Mutating a minibinder against NADH-dependent flavin reductase

The target, NADH-dependent flavin reductase: MSGIDPRELRNACGGFATGVTVITTRTETGDHGMTANAFMSVSLDPPLVTISLDHKSKMRERIRASGRYAVSILAHDMEHVAWHFAGRHNEDLATILEDRHDLPVVPGAAVIFVTEVAQEIEAGDHTLFIGRVLHLERRDDSEPLLFCSGKFTRVAQPV

The starting binder: HESARALVRRILEEAREDERAERYALERIFQALARRAEELGSEEELDRLEEEFLDAAEDIDNSFAYRALGQAFSDLVERRKRELRGQ

Co-folded model of the target and the binder:
């Protein structure tokens, strides 16, 4: 027995404030999206990022099948998009995803990365998908959506 | 009366077998448990409901969704407790 309670570990990790992403891919069965915050820059040369997905996640199987994924880093006004792809479906957003380089992405995101999987790394009950960035888009003057301790927030405005 | 844990487990099992059920599973869970929270009359009952939700929610296969919904539900329980205290 490891001695670290999984719930305690998960809650402690939540104290690390992050942005919020929607991970997307395209398979023979269609386009798929999942909200996540387990995203990290990895390397500049080659240009690599990573995501970490639970072995139970359907997105893990989908990315294995497609070999590709996109990351849409959400802007501060996109909490409703984050909830939609987290499993609180909003019918008004059912067709929100748009095509970029043969992958679905969230339009208006602060940053979009389009990747192909360069490496899969098994790490306990998760798989890291190292993605080589093939294309990126960055929206000037966007503010990110933040997530910390289970709550959405934004960067505080100067007084 | 189905326990909160059994209800959540059933909804998650249905979601594994059907894409439409998957899209709405977490909203269904949240709404069902929120309705139960409105019916309870003591903080002790509310604490137990919260623990049942959090225990069952560990079966959610998306760590982000678990944390976001867990916090949203805890906030709802706290609001209900304040109502019982006459706040």
């Amino acid at each position: 027995m490891s001695g670290i309670d999984p719930r305690e570990l998960r809650n402690a990790c939540g104290g690390f404030a992050t942005g919020v992403t929607v991970i997307t891919t395209r398979t023979e069965t269609g386009d798929h999206g999942m909200t996540a915050n387990a995203f990290m820059s990895v390397s500049l040369d080659p240009p690599l990022v990573t995501i970490s997905l639970d072995h139970k996640s359907k997105m893990r199987e989908r990315i294995r099948a497609s070999g590709r994924y996109a990351v849409s880093i959400l802007a501060h006004d996109m909490e409703h998009v984050a909830w939609h792809f987290a499993g609180r479906h909003n019918e008004d957003l059912a067709t929100i995803l748009e095509d970029r380089h043969d992958l679905p992405v969230v339009p208006g995101a602060a940053v979009i990365f389009v990747t192909e999987v360069a490496q899969e790394i098994e790490a306990g009950d998760h798989t890291l998908f190292i993605g080589r960035v093939l294309h990126l888009e960055r929206r000037d003057d966007s503010e990110p959506l933040l997530f910390c301790s289970g709550k959405f927030t934004r960067v505080a405005q100067p007084v | 009366h189905e326990s909160a844990r059994a209800l959540v487990r059933r909804i998650l099992e249905e979601a594994r077998e059907d894409e439409r059920a998957e899209r709405y599973a977490l909203e269904r869970i949240f709404q069902a448990l929120a309705r139960r929270a409105e019916e309870l009359g003591s903080e002790e009952e509310l604490d137990r409901l919260e623990e049942e939700f959090l225990d069952a929610a560990e079966d959610i296969d998306n760590s982000f969704a678990y944390r976001a919904l867990g916090q949203a539900f805890s906030d709802l329980v706290e609001r209900r407790k304040r109502e019982l205290r006459g706040q």

All structures and effects on binding here are computed predictions, not measurements.

Trial 1. Q: The binder's Phe64 nestles among the target's Val20, Thr35, Ala36, Asn37, Ala86, Phe147 and Phe152. What does mutating phenylalanine 64 to glutamate do to affinity? A: It lowers predicted affinity sharply. The variant cannot be placed reliably on the target, probably because burying a charge in this largely nonpolar pocket is costly.

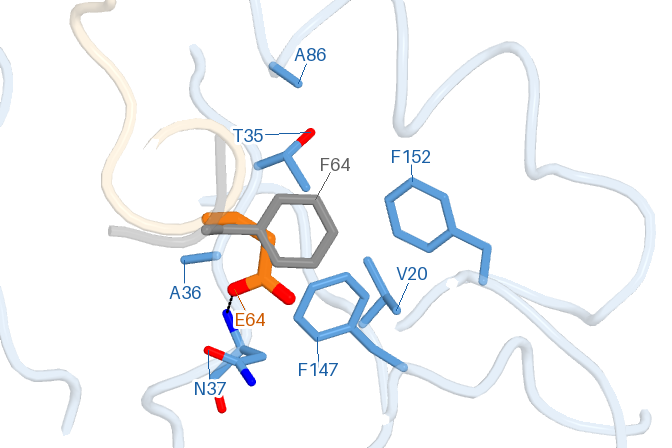
Phenylalanine 64 (old side chain, gray) to glutamate (new, orange), with target residues in blue, including Val20, Phe147 and Phe152. Throughout, dashed lines are the polar contacts of just the one model drawn; the text goes by what most predictions agree on, which may be fewer bonds.

Trial 2. Q: The binder's Asp55 forms a salt bridge with target Arg7. Does aspartate 55 to asparagine improve binding? A: No, predicted binding is worse. Asn55 still hydrogen-bonds to Arg7, which suggests that the negative charge itself matters here.

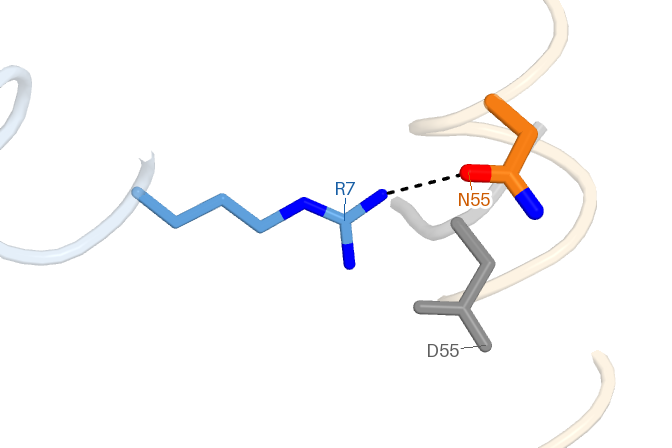
Aspartate 55 to asparagine, beside target Arg7.

Trial 3. Q: The binder's Leu26 rests against target Gly87. Is binding lower or higher after leucine 26 to valine? A: Much higher, by prediction, and this variant becomes the parent. Val26 touches target Gly87 and Arg88 and makes a backbone hydrogen bond with Gly87, while binder Arg23 gains backbone bonds to target Arg88 and His89. The shorter side chain may let the two backbones draw together.

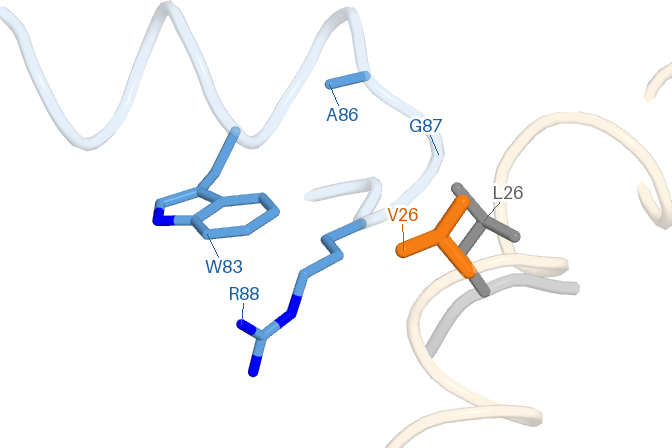
Leucine 26 to valine, with target Trp83, Ala86, Gly87 and Arg88.

Trial 4. Q: Ile60, in a binder loop, has no lasting contact with the target. Would swapping the parent for the isoleucine 60 to methionine variant improve binding? A: Yes, it is a predicted improvement, and the new parent carries both Val26 and Met60. The methionine only grazes target Arg10 and Lys56, so its contacts do not explain the gain.

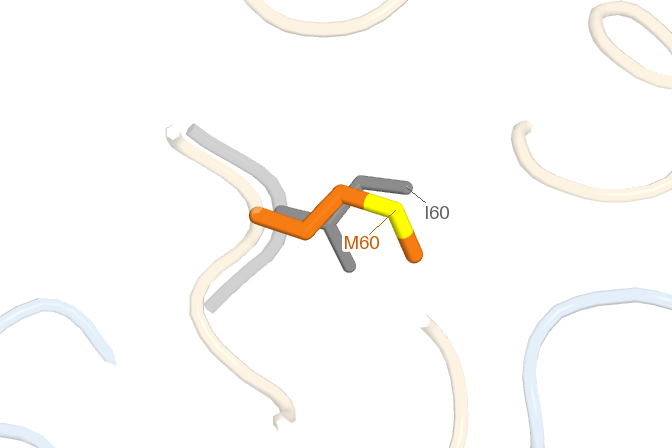
Isoleucine 60 to methionine, with no target residue near enough to draw.

Trial 5. Q: The binder's Arg67 lies against target Arg10, Gly14 and Phe147 and hydrogen-bonds to Asn37. Can the arginine 67 to glutamine variant out-bind the parent? A: No, they are predicted to tie, and the parent stays. Gln67 still touches Arg10 and Phe147 and bonds to the Arg10 backbone, perhaps offsetting what it loses.

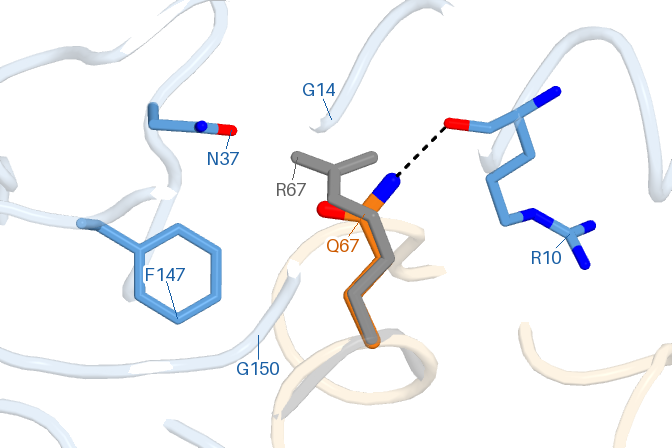
Arginine 67 to glutamine, near target Arg10, Asn37 and Phe147.

Trial 6. Q: The binder's Ser63 touches and hydrogen-bonds to target Arg10. Does serine 63 to aspartate weaken the interaction? A: No, computed binding is essentially unaffected, and serine is kept. Asp63 makes a salt bridge with Arg10, apparently an even trade for the hydrogen bond.

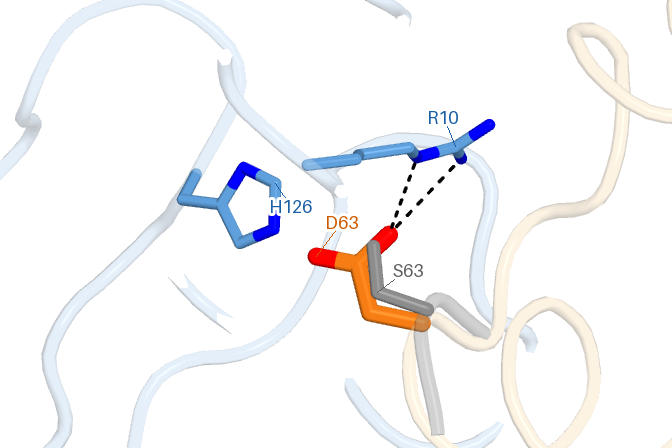
Serine 63 to aspartate, with target Arg10 and His126.

Trial 7. Q: The binder's Tyr24 leans on target His89 and hydrogen-bonds to Glu91. What does tyrosine 24 to arginine do to affinity? A: It lowers the predicted affinity. Arg24 merely brushes target Gly87 and His89 and forms no salt bridge with Glu91. The rigid ring probably fits this loop better than a flexible, charged chain.

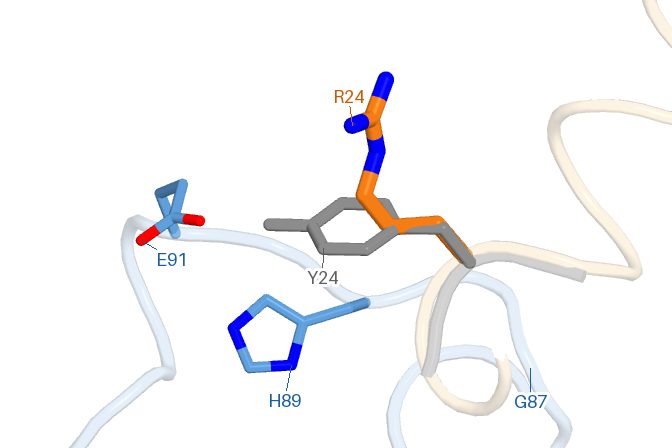
Tyrosine 24 to arginine, beside target Gly87, His89 and Glu91.

Trial 8. Q: Asn62, in a binder loop, hydrogen-bonds to the backbone of target Thr35. Does asparagine 62 to leucine make the binder bind better? A: No, it is predicted to bind far worse. Leu62 hardly reaches target Arg10 and Asp54, and binder Glu58 and Ser63 lose their hydrogen bonds to Arg10. Leucine's side chain cannot hydrogen-bond, so the loop probably loses an anchor.

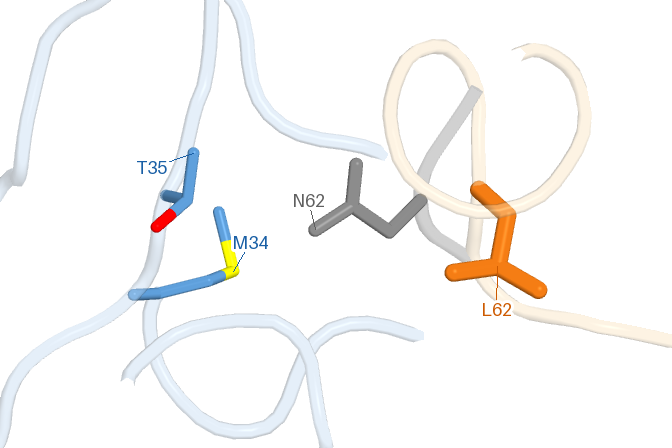
Asparagine 62 to leucine, with target Met34 and Thr35.

Trial 9. Q: The binder's Phe64 fills the target pocket that includes Val20, Ala86, Phe147 and Phe152. Is binding lower or higher after phenylalanine 64 to isoleucine? A: Lower, as modelled. Ile64 keeps most pocket contacts but misses Ala86, suggesting that a smaller nonpolar group fills the space less well than the ring.

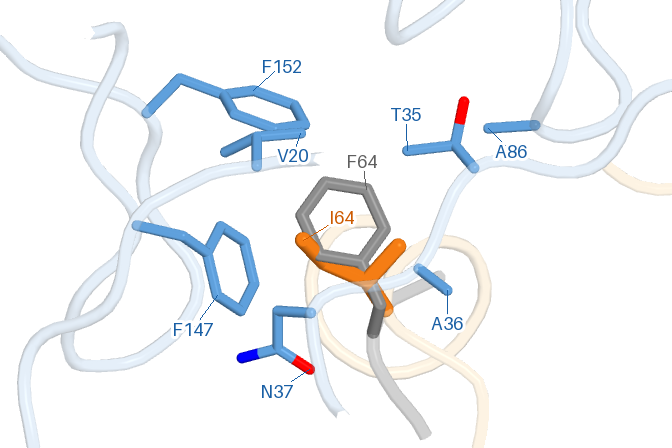
Phenylalanine 64 to isoleucine, among target Val20, Ala86, Phe147 and Phe152.

Trial 10. Q: The binder's Glu51 forms a salt bridge with target Arg7. Would the glutamate 51 to glutamine variant improve on the parent? A: No, it is a lateral change in predicted binding and is not kept. Gln51 scarcely meets Arg7. This bridge seems dispensable, perhaps because binder Asp55 and Glu58 already pair with that arginine.

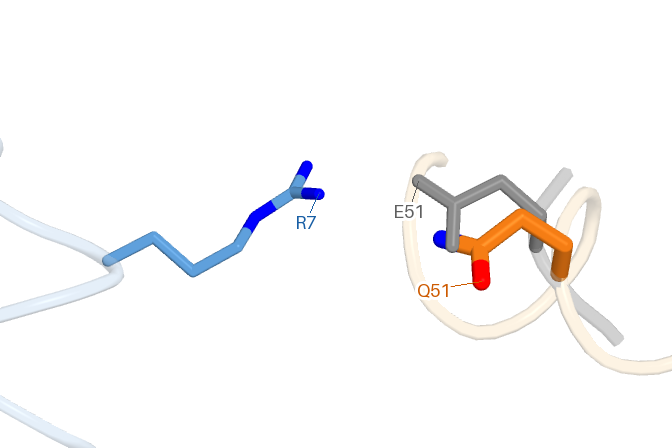
Glutamate 51 to glutamine, beside target Arg7.

Trial 11. Q: The binder's Val26 contacts target Gly87 and Arg88, with a backbone bond to Gly87. Can the valine 26 to glutamate variant out-bind the parent? A: No, its predicted binding falls short. Glu26 holds on to Gly87 but loses Arg88 despite their opposite charges, so compact shape seems to count for more than charge here.

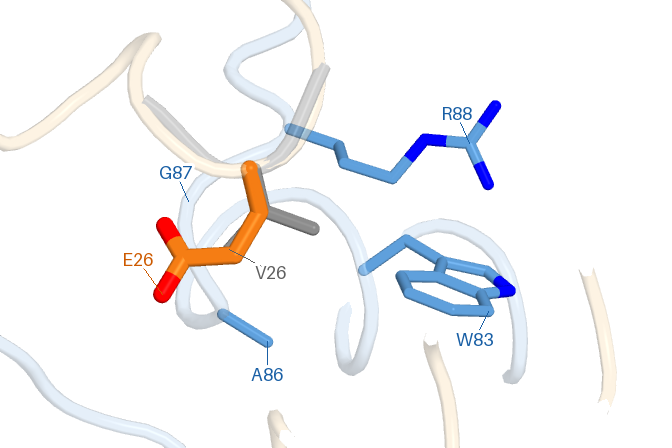
Valine 26 to glutamate, near target Gly87 and Arg88.

Trial 12. Q: The binder's Ala68 sits against target Trp83 and Phe147. Does alanine 68 to lysine weaken the interaction? A: Yes, the predicted interaction weakens greatly. Lys68 keeps those contacts, reaches target Phe152 and bonds to the Gly150 backbone, while binder Phe64 loses touch with target Asn37. A long, charged chain probably crowds this aromatic patch.

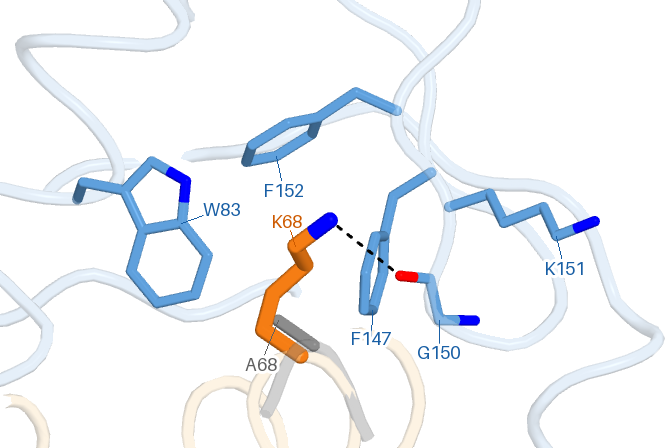
Alanine 68 to lysine, with target Trp83, Phe147, Gly150 and Phe152.

Trial 13. Q: The binder's Val26 lies along target Gly87 and Arg88. What does valine 26 to leucine, which restores the starting residue, do to affinity? A: It lowers computed affinity steeply. Leu26 finds no stable contact, and binder Arg23 loses its backbone bond to target His89. With Met60 present too, the longer side chain appears to hold the helix off this target loop.

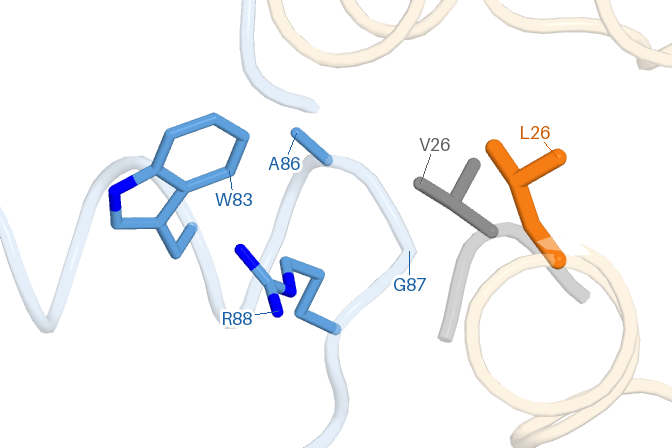
Valine 26 to leucine, with target Trp83, Ala86, Gly87 and Arg88.

Trial 14. Q: The binder's Arg67 contacts target Arg10, Gly14, Asn37 and Phe147. Does arginine 67 to methionine improve binding? A: No, predicted binding stays about the same, and arginine remains. Met67 rests on target Arg10, Phe147 and Ser149. As with glutamine, packing against Arg10 and Phe147 seems to suffice without the charge or the Asn37 bond.

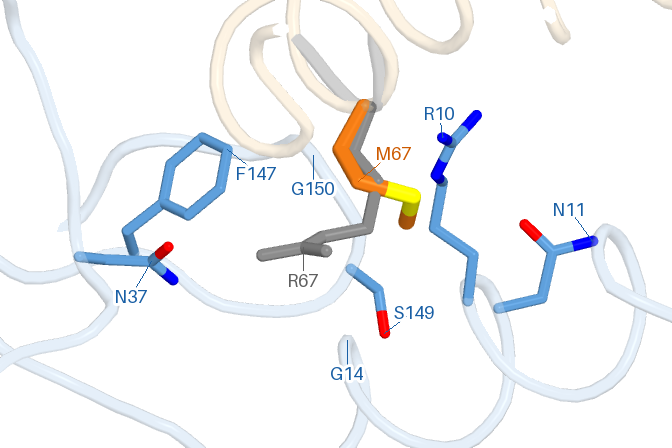
Arginine 67 to methionine, near target Arg10, Asn37, Phe147 and Ser149.

Trial 15. Q: The binder's Glu51 pairs with target Arg7. Is binding lower or higher after glutamate 51 to tryptophan? A: Far lower, in the prediction. Trp51 makes no consistent target contact, and binder Glu58, Asp61 and Ser63 each lose an interaction. Since glutamine is tolerated, the likely cause is the bulky ring rather than the missing salt bridge.

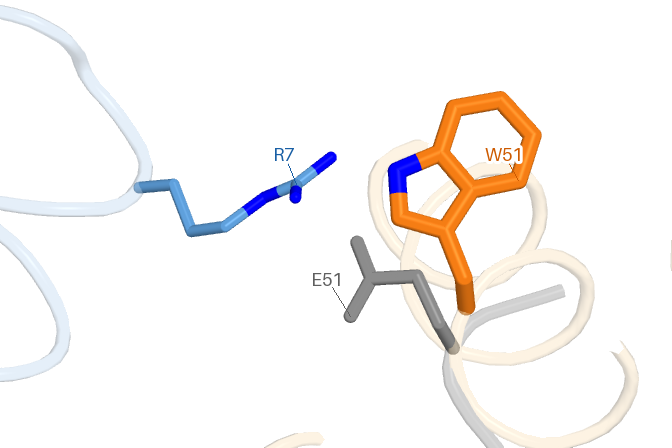
Glutamate 51 to tryptophan, beside target Arg7.

Trial 16. Q: The binder's Leu69 lightly touches target Trp83. Would swapping the parent for the leucine 69 to phenylalanine variant improve binding? A: No, it is a large predicted setback. Phe69 presses on target Trp83, Ala86, Gly87 and Arg88, but binder Val26 loses its Gly87 backbone bond and its Arg88 contact. The ring may wedge that loop away from Val26.

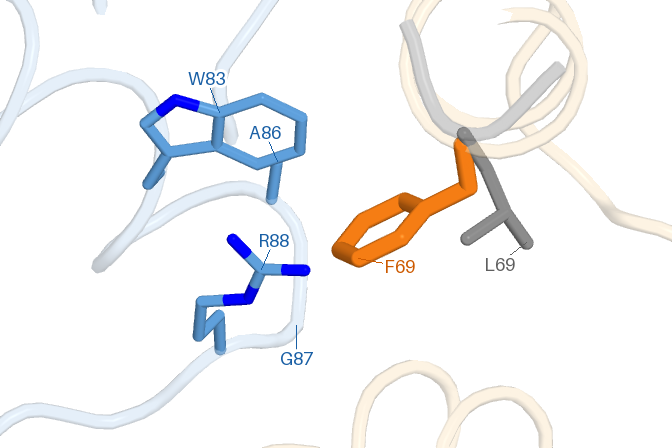
Leucine 69 to phenylalanine, with target Trp83, Ala86, Gly87 and Arg88.

The best design combines leucine 26 to valine with isoleucine 60 to methionine, and is predicted to bind far better than the start: HESARALVRRILEEAREDERAERYAVERIFQALARRAEELGSEEELDRLEEEFLDAAEDMDNSFAYRALGQAFSDLVERRKRELRGQ

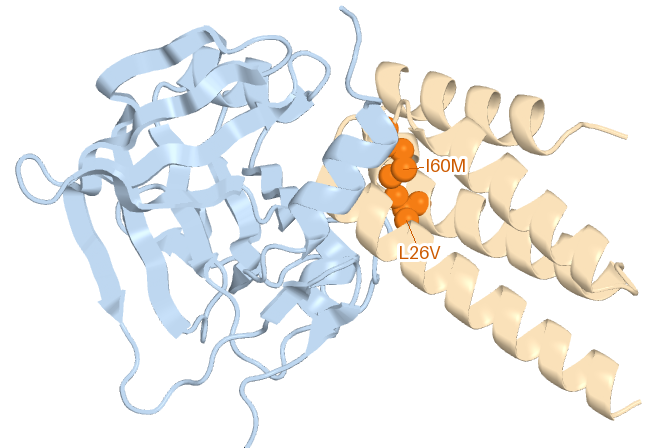
The final complex, with the target pale blue, the binder pale orange, and binder Val26 and Met60 as orange spheres.

The predictions favor a binder that fills the target's Val20, Phe147 and Phe152 pocket with an aromatic Phe64, with Asn62 bonded to the target's Thr35 backbone and a small Ala68 against its Trp83. Along the target's Gly87 to Glu91 loop, they favor a compact Val26 and the ring of Tyr24 on the binder. Opposite target Arg7, they favor a negative charge at binder position 55.

Elsewhere on the binder, methionine is preferred to isoleucine at 60 for unclear reasons. Position 51 accepts glutamine, 63 accepts aspartate, and 67 accepts glutamine or methionine. The predictions argue against charged side chains at 64 and 68, longer ones at 26, and bulky rings at 51 and 69, even where the new residue itself touches more of the target.